# Reading a nanobody interface on a Stage 0 sporulation protein A homolog

The surface this nanobody covers combines helices with neighbouring strands and loops, mixing polar, charged and nonpolar side chains. It belongs to a Stage 0 sporulation protein A homolog from Eubacteriales, possibly a single domain of it. All structures and outcomes here are computed predictions, not measurements.

Target: MKRKLLIVDDEQGIVDMMRSYFSEAYDVLTAYNGKEAIQKAQMQPDLILMDINMPGMDGLSVCRNIRNHVTCPILFCERLLKIGQWSNNK

Starting nanobody: QVQLVESGGGLVQAGGSLRLSCAASGFTSDDYTTAWYRQAPGKEREWVAAITSEGDETRYADSVKGRFTISRDNAKNTVYLQMNSLKPEDTAVYYCNVTIFYDNDPYDEYWGQGTQVTVSA

Predicted structure:
């Protein structure tokens, strides 16, 4: 069975790119805001990729809300956005 | 106030079926997830299945995938767990869980009192 991956980001293009990249290896769930992320976290993902900078409820606030339900690693995805920007700035 | 009432548990022979219900009331949020958990004697509580309030996402523990089906009836505000091809290792108390996010943080979590499922060989 594929491991479950929850991807959280408010930008649809980023979510679509990451879903496409990970779907071969993972059963992917997606969320586009903090409320949706909390709801989908109850599906017991095995890994969460979480954008910090979201309008309204940010990724750190989401993490505080789900810690009692979710024991999997939560990786903050700020670096994926900055990899593209860093590349251009070099 | 939020209430969760589980029903549908009982004694069944291996290979049989049961349908559990979790009737929920007392909240107005449209953004929540209902989950089933179970706990066998001497074991830790384990997650079994979950469904979003819209019904658009369902997920299952590997141990029950293909045998159990979670569904919801929004008109009755009730979530069901159809359990087919039951095995003795499915014997447990089954609990309904709802996590509701309110705008003013933090979220609230609610549990039913549980319904016993016993599967005899």
């Amino acid at each position: 069975m594929k491991r479950k991956l929850l991807i959280v980001d408010d930008e649809q293009g980023i979510v679509d790119m990451m879903r496409s990249y990970f779907s071969e290896a993972y059963d992917v769930l997606t969320a586009y805001n903090g409320k949706e992320a909390i709801q989908k976290a109850q599906m017991q993902p095995d890994l969460i990729l979480m954008d910090i900078n979201m309008p309204g409820m940010d990724g750190l606030s989401v993490c505080r809300n789900i810690r009692n339900h979710v024991t999997c690693p939560i990786l903050f995805c700020e670096r994926l956005l900055k990899i593209g920007q860093w590349s251009n700035n070099k | 106030q939020v209430q969760l009432v589980e029903s549908g548990g009982g004694l069944v022979q291996a290979g049989g079926s049961l349908r559990l219900s979790c009737a929920a009331s007392g909240f107005t949020s449209d953004d929540y997830t209902t989950a089933w958990y179970r706990q066998a004697p001497g074991k830790e509580r384990e997650w079994v299945a979950a469904i979003t309030s819209e019904g658009d996402e369902t997920r299952y523990a590997d141990s029950v995938k293909g045998r159990f089906t979670i569904s919801r009836d929004n008109a009755k505000n009730t979530v069901y767990l159809q359990m087919n091809s039951l095995k003795p290792e499915d014997t447990a108390v089954y609990y309904c869980n709802v996590t509701i996010f309110y705008d003013n943080d933090p979220y609230d979590e609610y549990w039913g009192q549980g319904t016993q499922v016993t599967v005899s060989a």

Numbering is sequential along each chain, not by an antibody scheme. Mutations are always in the binder, and each mutant is compared with the baseline, the best design so far.

## R59M+D103H+D105Y

What happens when these charged residues in CDR2 and CDR3 are replaced?

The change is expected to hurt. In the baseline, R59 lies against target K4, D27, L29 and M43 and forms a salt bridge with D27. Binder D103 pairs with target K35, while D105 only grazes target N65. The mutant has no reliable pose, plausibly because both salt bridges lose their binder partner.

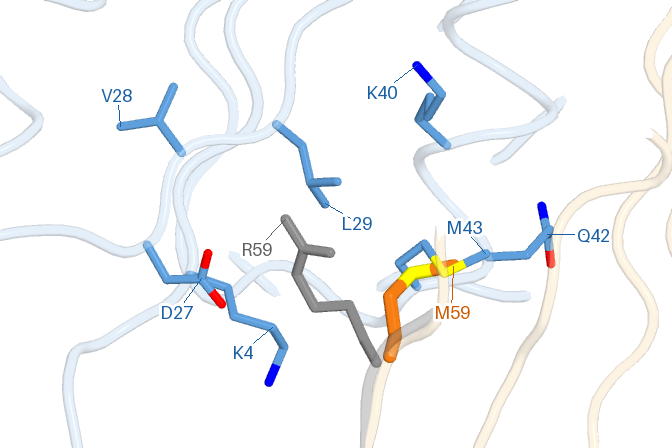
R59M, laid onto the earlier pose near target K4, D27, L29 and M43, with the old side chain gray, the new one orange and target residues blue. The close-ups each come from a single predicted structure, whose polar contacts are dashed; some don't hold up in repeat predictions, and the text doesn't count them.

## T52I

How does isoleucine compare with threonine here in CDR2?

It is expected to make little difference, so the baseline stays. Both residues rest on target Q39, K40 and M43. Binder D31 and E57 gain salt bridges to target K35 and K40, but Y32 and T33 lose hydrogen bonds to target Q39, so gains and losses may cancel.

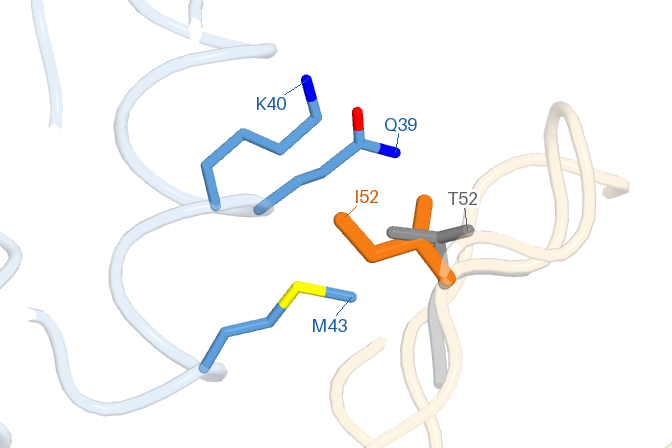
T52I beside target Q39, K40 and M43.

## Y32F+I51G+R59K

What comes of combining two conservative swaps with a glycine?

This combination is expected to hurt badly, and its placement is uncertain. Binder Y32 bonds to target Q39 through its backbone, which phenylalanine also has, and I51 scarcely meets target M43. Lysine keeps the charge of R59 but lacks its flat, forked tip. That may matter, as may a cavity left by glycine.

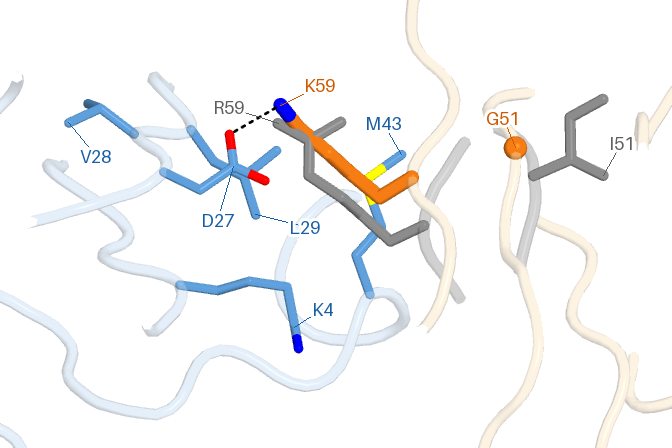
R59K and I51G near target K4, D27, L29 and M43.

## T99L+P106S

What do a leucine and a serine do in CDR3?

Together they are expected to help, and both enter the baseline. L99 rests on target Q42 as threonine did, perhaps covering it better. S106 gives up proline's slight touch on target N65. Binder N97 gains a hydrogen bond to target Q42, D31 pairs with target K35, and F101 reaches target Q39, although Y32 and T33 lose their bonds to Q39. Neither mutation can be credited alone.

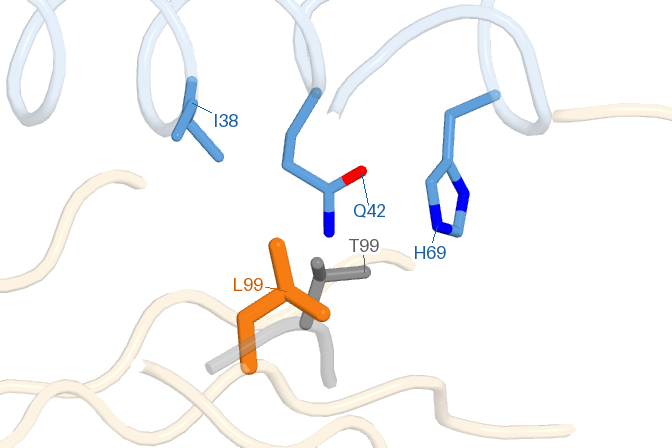
T99L beside target I38, Q42 and H69.

## A50N+T58F+F101L

How does the binder respond to larger residues in CDR2 and a smaller one in CDR3?

A large setback is expected: these mutations hurt, leaving no dependable pose. Baseline A50 sits against target Q42 and M43, T58 brushes M43, and F101 covers target K35, I38 and Q39. Asparagine may crowd the methionine, and leucine may cover less than the ring does.

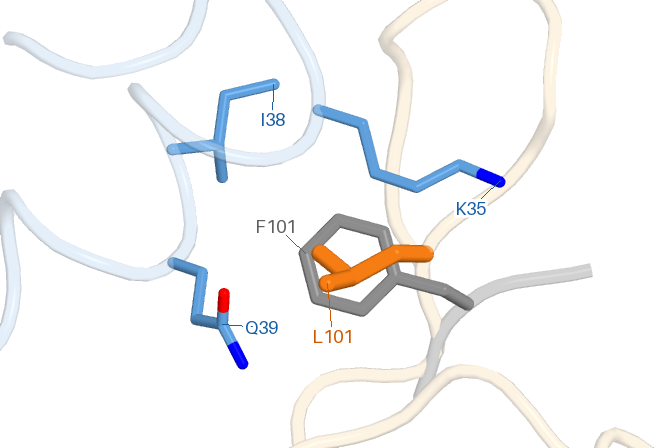
F101L beside target K35, I38 and Q39.

## T52S

What follows from removing one methyl group at position 52?

Serine is expected to help and joins the baseline. Threonine leans on target K40, whereas serine only skims target M43. The gains lie elsewhere: binder R59 settles against target D27, D105 against K35 and E109 against H69. A small reseating is possible, but the local contacts do not explain the result.

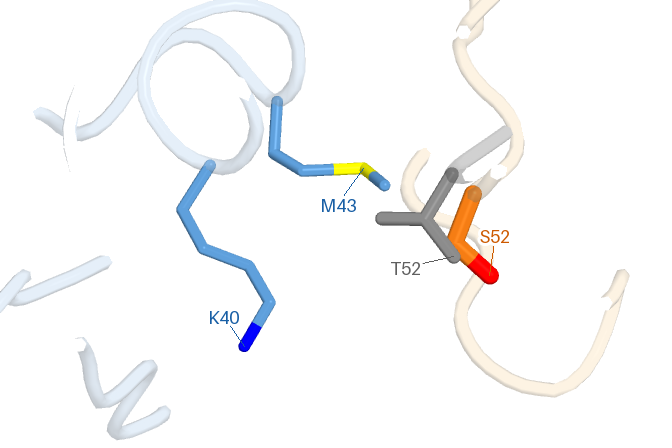
T52S near target K40 and M43.

## T33M

What does a long, flexible side chain do at this CDR1 position?

On its own, it is expected to hurt severely. T33 touches target Q39, and M33 extends to Q42 as well. However, binder Y107 loses a hydrogen bond to target N65, and E109 no longer rests against target H69. Extra bulk here may disturb how CDR3 sits.

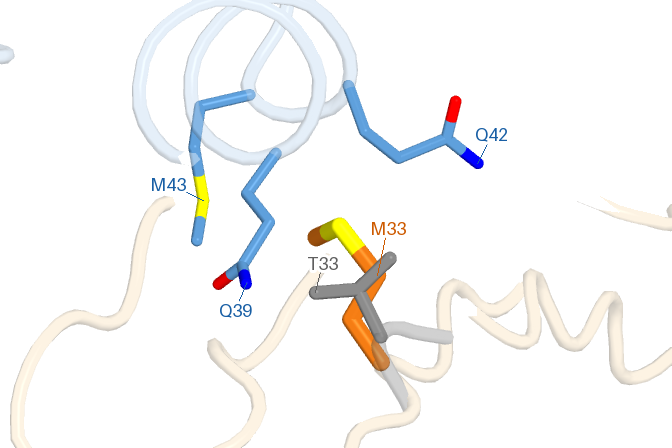
T33M beside target Q39, Q42 and M43.

## I51R+R59G

What if the arginine in CDR2 moves from position 59 to 51?

The move is expected to hurt. R51, like isoleucine, hardly reaches target M43. G59 loses the salt bridge to target D27 and the packing on L29, merely brushing K4 and M43. New contacts from binder A50, S53 and E57 apparently fail to compensate.

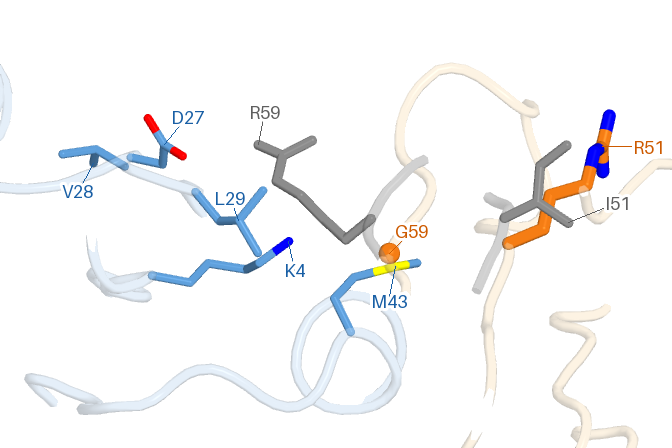
R59G and I51R near target K4, D27, L29 and M43.

## A35G+R59M+F101Y

How do changes spread across all three CDRs fare?

They are expected to hurt greatly, and the model cannot place the mutant with confidence. Binder A35 lies only lightly against target Q42. Methionine at 59 cannot form the salt bridge to target D27, and tyrosine adds a hydroxyl to the ring covering target I38. Any of these could contribute.

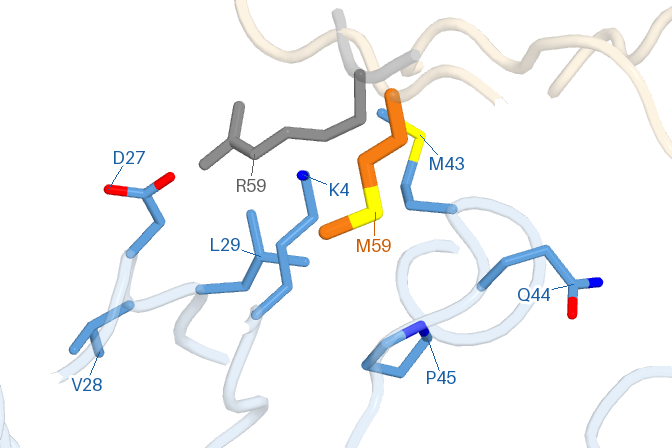
R59M near target K4, D27, L29 and M43.

## D31Y+T33L+N97Y

What results when small polar residues give way to large, greasier ones?

The exchange is expected to hurt considerably. Y31 lies on target K35 but lacks aspartate's salt bridge to it and hydrogen bond to Q39. Y97 trades a hydrogen bond with target Q42 for packing on H69. L33 spans target Q39 and Q42, as methionine did. Added bulk seems a poor substitute for matched polar groups.

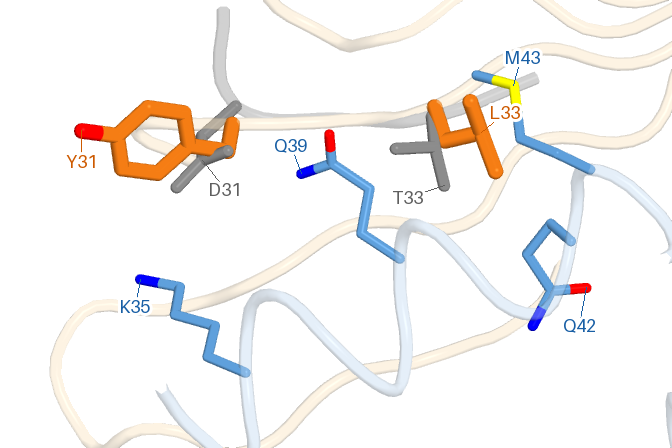
T33L and D31Y beside target K35, Q39 and Q42.

## S52T+E54D+L99G

What happens when threonine returns at 52 and two other side chains shrink?

These mutations are expected to hurt. T52 now lies against target M43, and position 54 has no lasting contact either way. G99 gives up most of leucine's contact with target Q42, while binder F101 leaves target Q39. Both the missing leucine and the reversal of T52S are plausible causes.

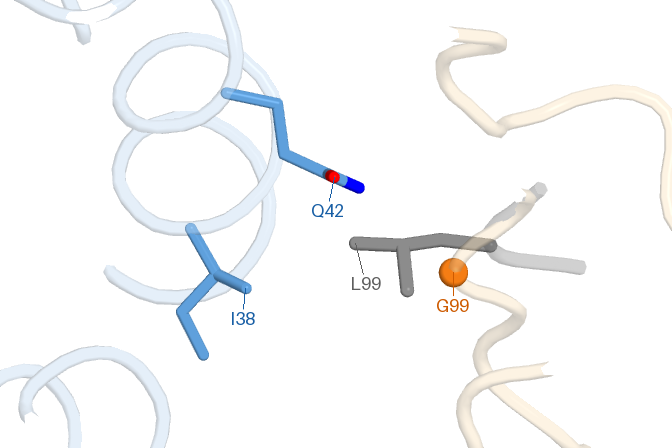
L99G beside target I38 and Q42.

## R59H+F101Q

How do histidine and glutamine compare with arginine and phenylalanine?

The pair is expected to hurt heavily, with no trustworthy pose. Shorter and mostly neutral, histidine is probably a poor partner for target D27. Glutamine replaces the nonpolar ring over target I38 with a polar amide.

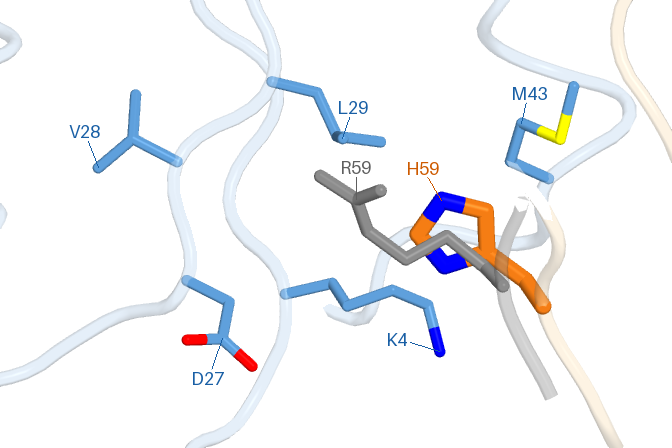
R59H near target K4, D27, L29 and M43.

## I51R+R59I+Y107P

What does a CDR3 proline bring alongside two CDR2 swaps?

This set is expected to hurt sharply, and its docking is unresolved. Baseline Y107 rests on target I38 and N65, hydrogen-bonding to N65's side chain and backbone. Proline lacks that ring and hydroxyl and constrains the loop. I59 cannot pair with target D27, and R51 occupies a position that barely reaches the target.

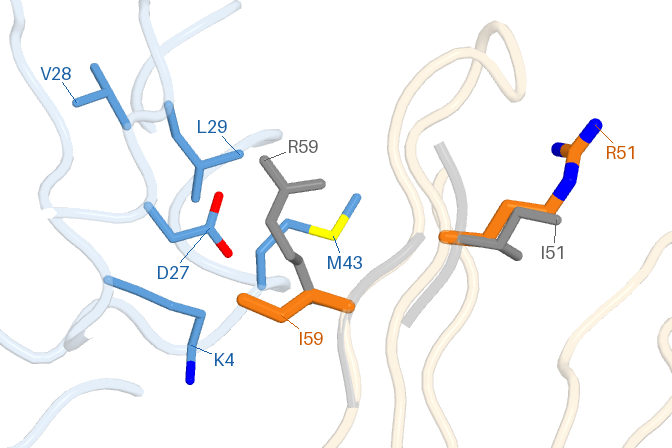
R59I and I51R, laid onto the earlier pose near target K4, D27, L29 and M43.

## F101Y+D105N+E109D

What is the effect of three conservative swaps in CDR3?

Mild as they look, they are expected to hurt. Y101 keeps target K35 and I38 but exchanges Q39 for target M57. Neutral N105 loses the salt bridge to target K35. The shorter D109 still hydrogen-bonds to target H69 without lying against it. Binder Y107 also loses a bond to target N65, so several small losses may add up.

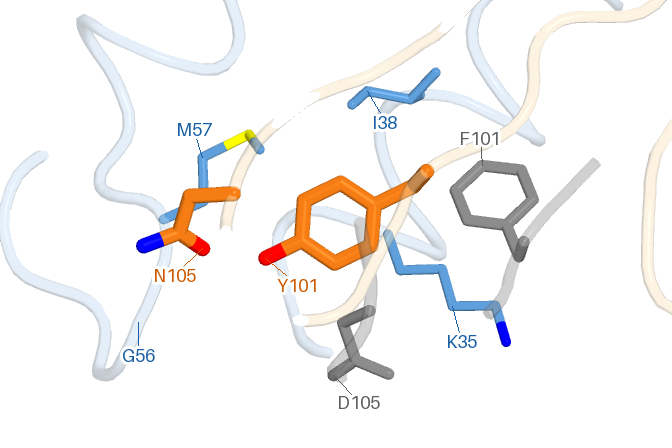
F101Y and D105N near target K35, I38 and M57, with the old binder laid onto the new pose.

## A35S+A50V+D105S

What happens when two alanines grow and an aspartate becomes serine?

The result is expected to hurt markedly, and no convincing pose emerges. Binder A35 borders target Q42, and A50 meets target M43, where branched valine may be too large. S105 removes a charge that pairs with target K35.

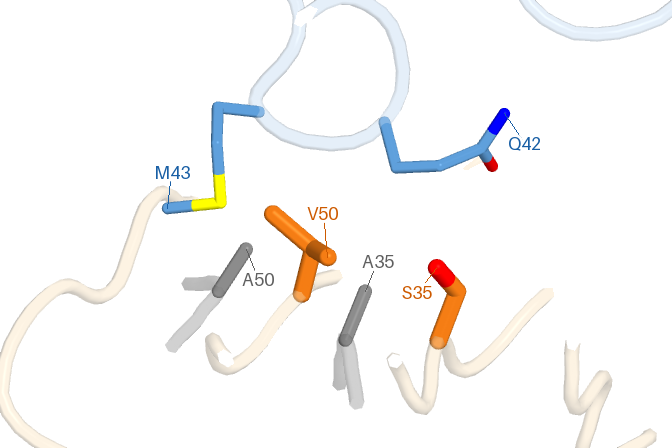
A50V and A35S near target Q42 and M43.

## L99Y+F101W

How do larger aromatic residues suit CDR3?

They are expected to hurt a great deal. L99 already meets target Q42, and F101 covers target K35, I38 and Q39. Enlarging both may overcrowd this helix face, though the pose is too uncertain to show it.

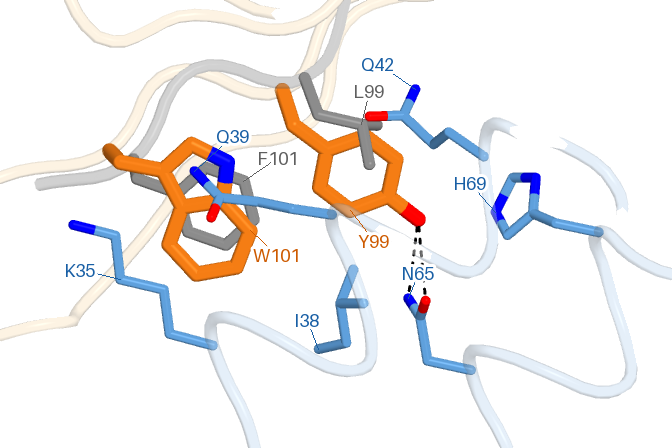
L99Y and F101W near target K35, I38, Q39 and Q42.

## T34V+S52I+G55N

What does isoleucine at 52 do in the company of two other mutations?

This mutant is expected to help and becomes the baseline. I52 covers target Q39, K40 and M43, where serine barely reached M43, and binder E57 also settles on M43. Positions 34 and 55 make no lasting target contact before or after. Since T52I alone changed little earlier, the gain may depend on context, including indirect effects on loop shape.

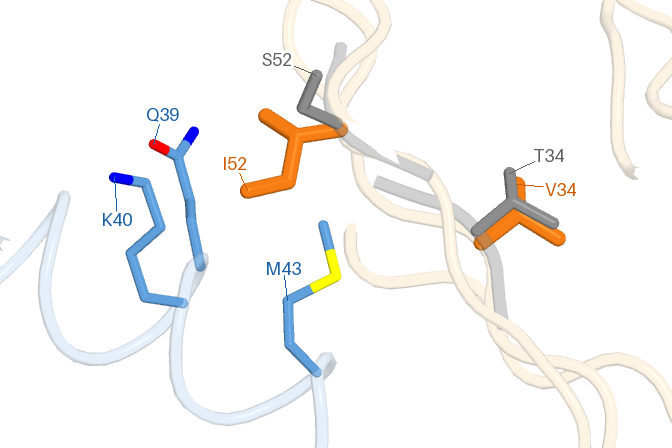
S52I and T34V near target Q39, K40 and M43.

## A50V+E57M+Y107L

What comes of placing valine, methionine and leucine across the interface?

They are expected to hurt substantially. V50 touches target Q42 as well as M43. Binder M57 lies on target K40 and M43 without glutamate's salt bridge to K40, and L107 loses target I38 and the hydrogen bonds to N65. Binder R59 loses its bridge to target D27 and approaches the like-charged K4. A new bridge from binder E54 to target K40 seems insufficient.

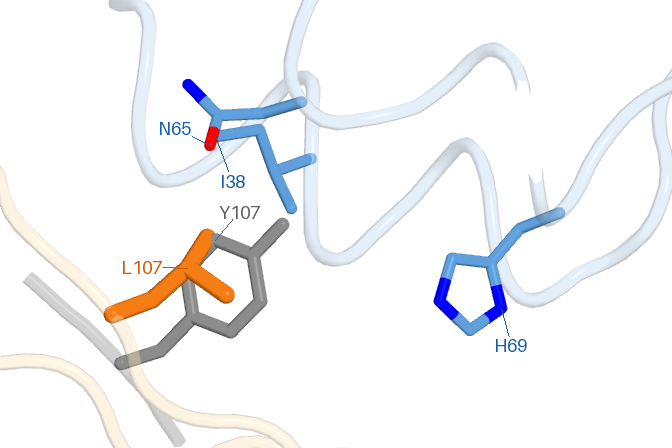
Y107L near target I38, N65 and H69.

## T33F+R59Y

What do aromatic rings at 33 and 59 do?

They are expected to hurt severely. The pose shifts: F33 spreads over target Q39, Q42 and M43 without threonine's hydrogen bond to Q42, and Y59 lies on target L29, K40 and M43, abandoning D27. Framework residues Y37, R45 and W47 form new hydrogen bonds, but W47 loses its bond to target Q42. The rings may force a less suitable seating.

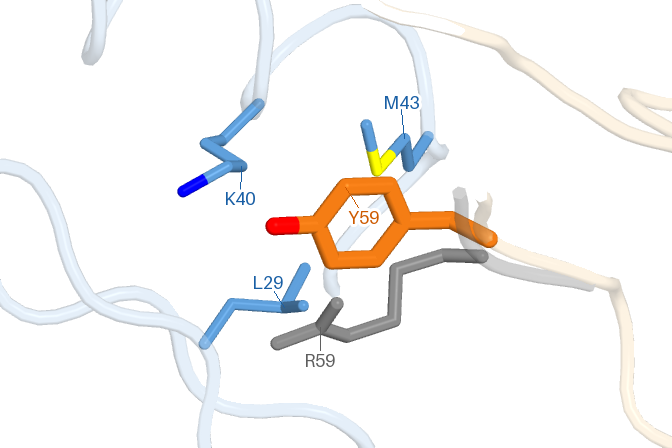
R59Y near target L29, K40 and M43, with the old binder laid onto the new pose.

## The resulting design

The best design carries T34V+T52I+G55N+T99L+P106S. It is predicted to be far better than the start, with moderate confidence in its interface.

Final nanobody: QVQLVESGGGLVQAGGSLRLSCAASGFTSDDYTVAWYRQAPGKEREWVAAIISENDETRYADSVKGRFTISRDNAKNTVYLQMNSLKPEDTAVYYCNVLIFYDNDSYDEYWGQGTQVTVSA

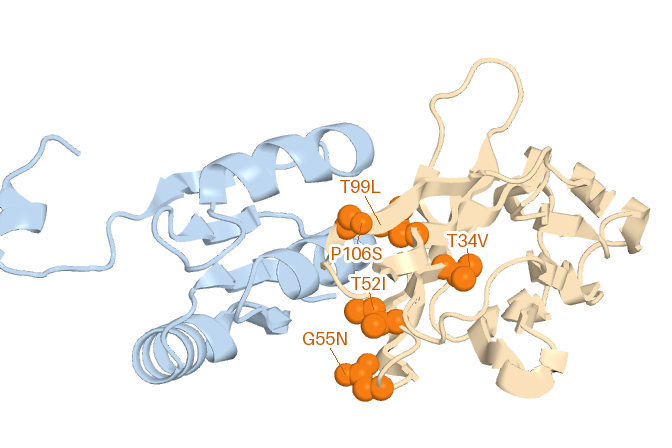
The whole final complex, with the target pale blue, the binder pale orange and side chains that differ from the start as orange spheres.

## What this target wants

The predictions favor close packing on the target helix bearing I38, Q39, Q42 and M43. The binder supplies this through W47, a small A50, I52, L99 and the ring of F101. Position 52 depends on context, as serine and isoleucine each appear in an improved design. T33 is best kept small, since even methionine alone is expected to hurt severely.

Around this core, the predictions favor matched charges and hydrogen bonds: binder R59 with target D27, E57 with K40, D31 and D105 near K35, N97 with Q42, Y107 with N65, and E109 with H69. Every mutant replacing R59 or F101 fares worse, although neither is changed alone. The modelled results argue against adding bulk at 33 or 50, enlarging 99 and 101 together, and trading salt bridges or hydrogen bonds for nonpolar contact.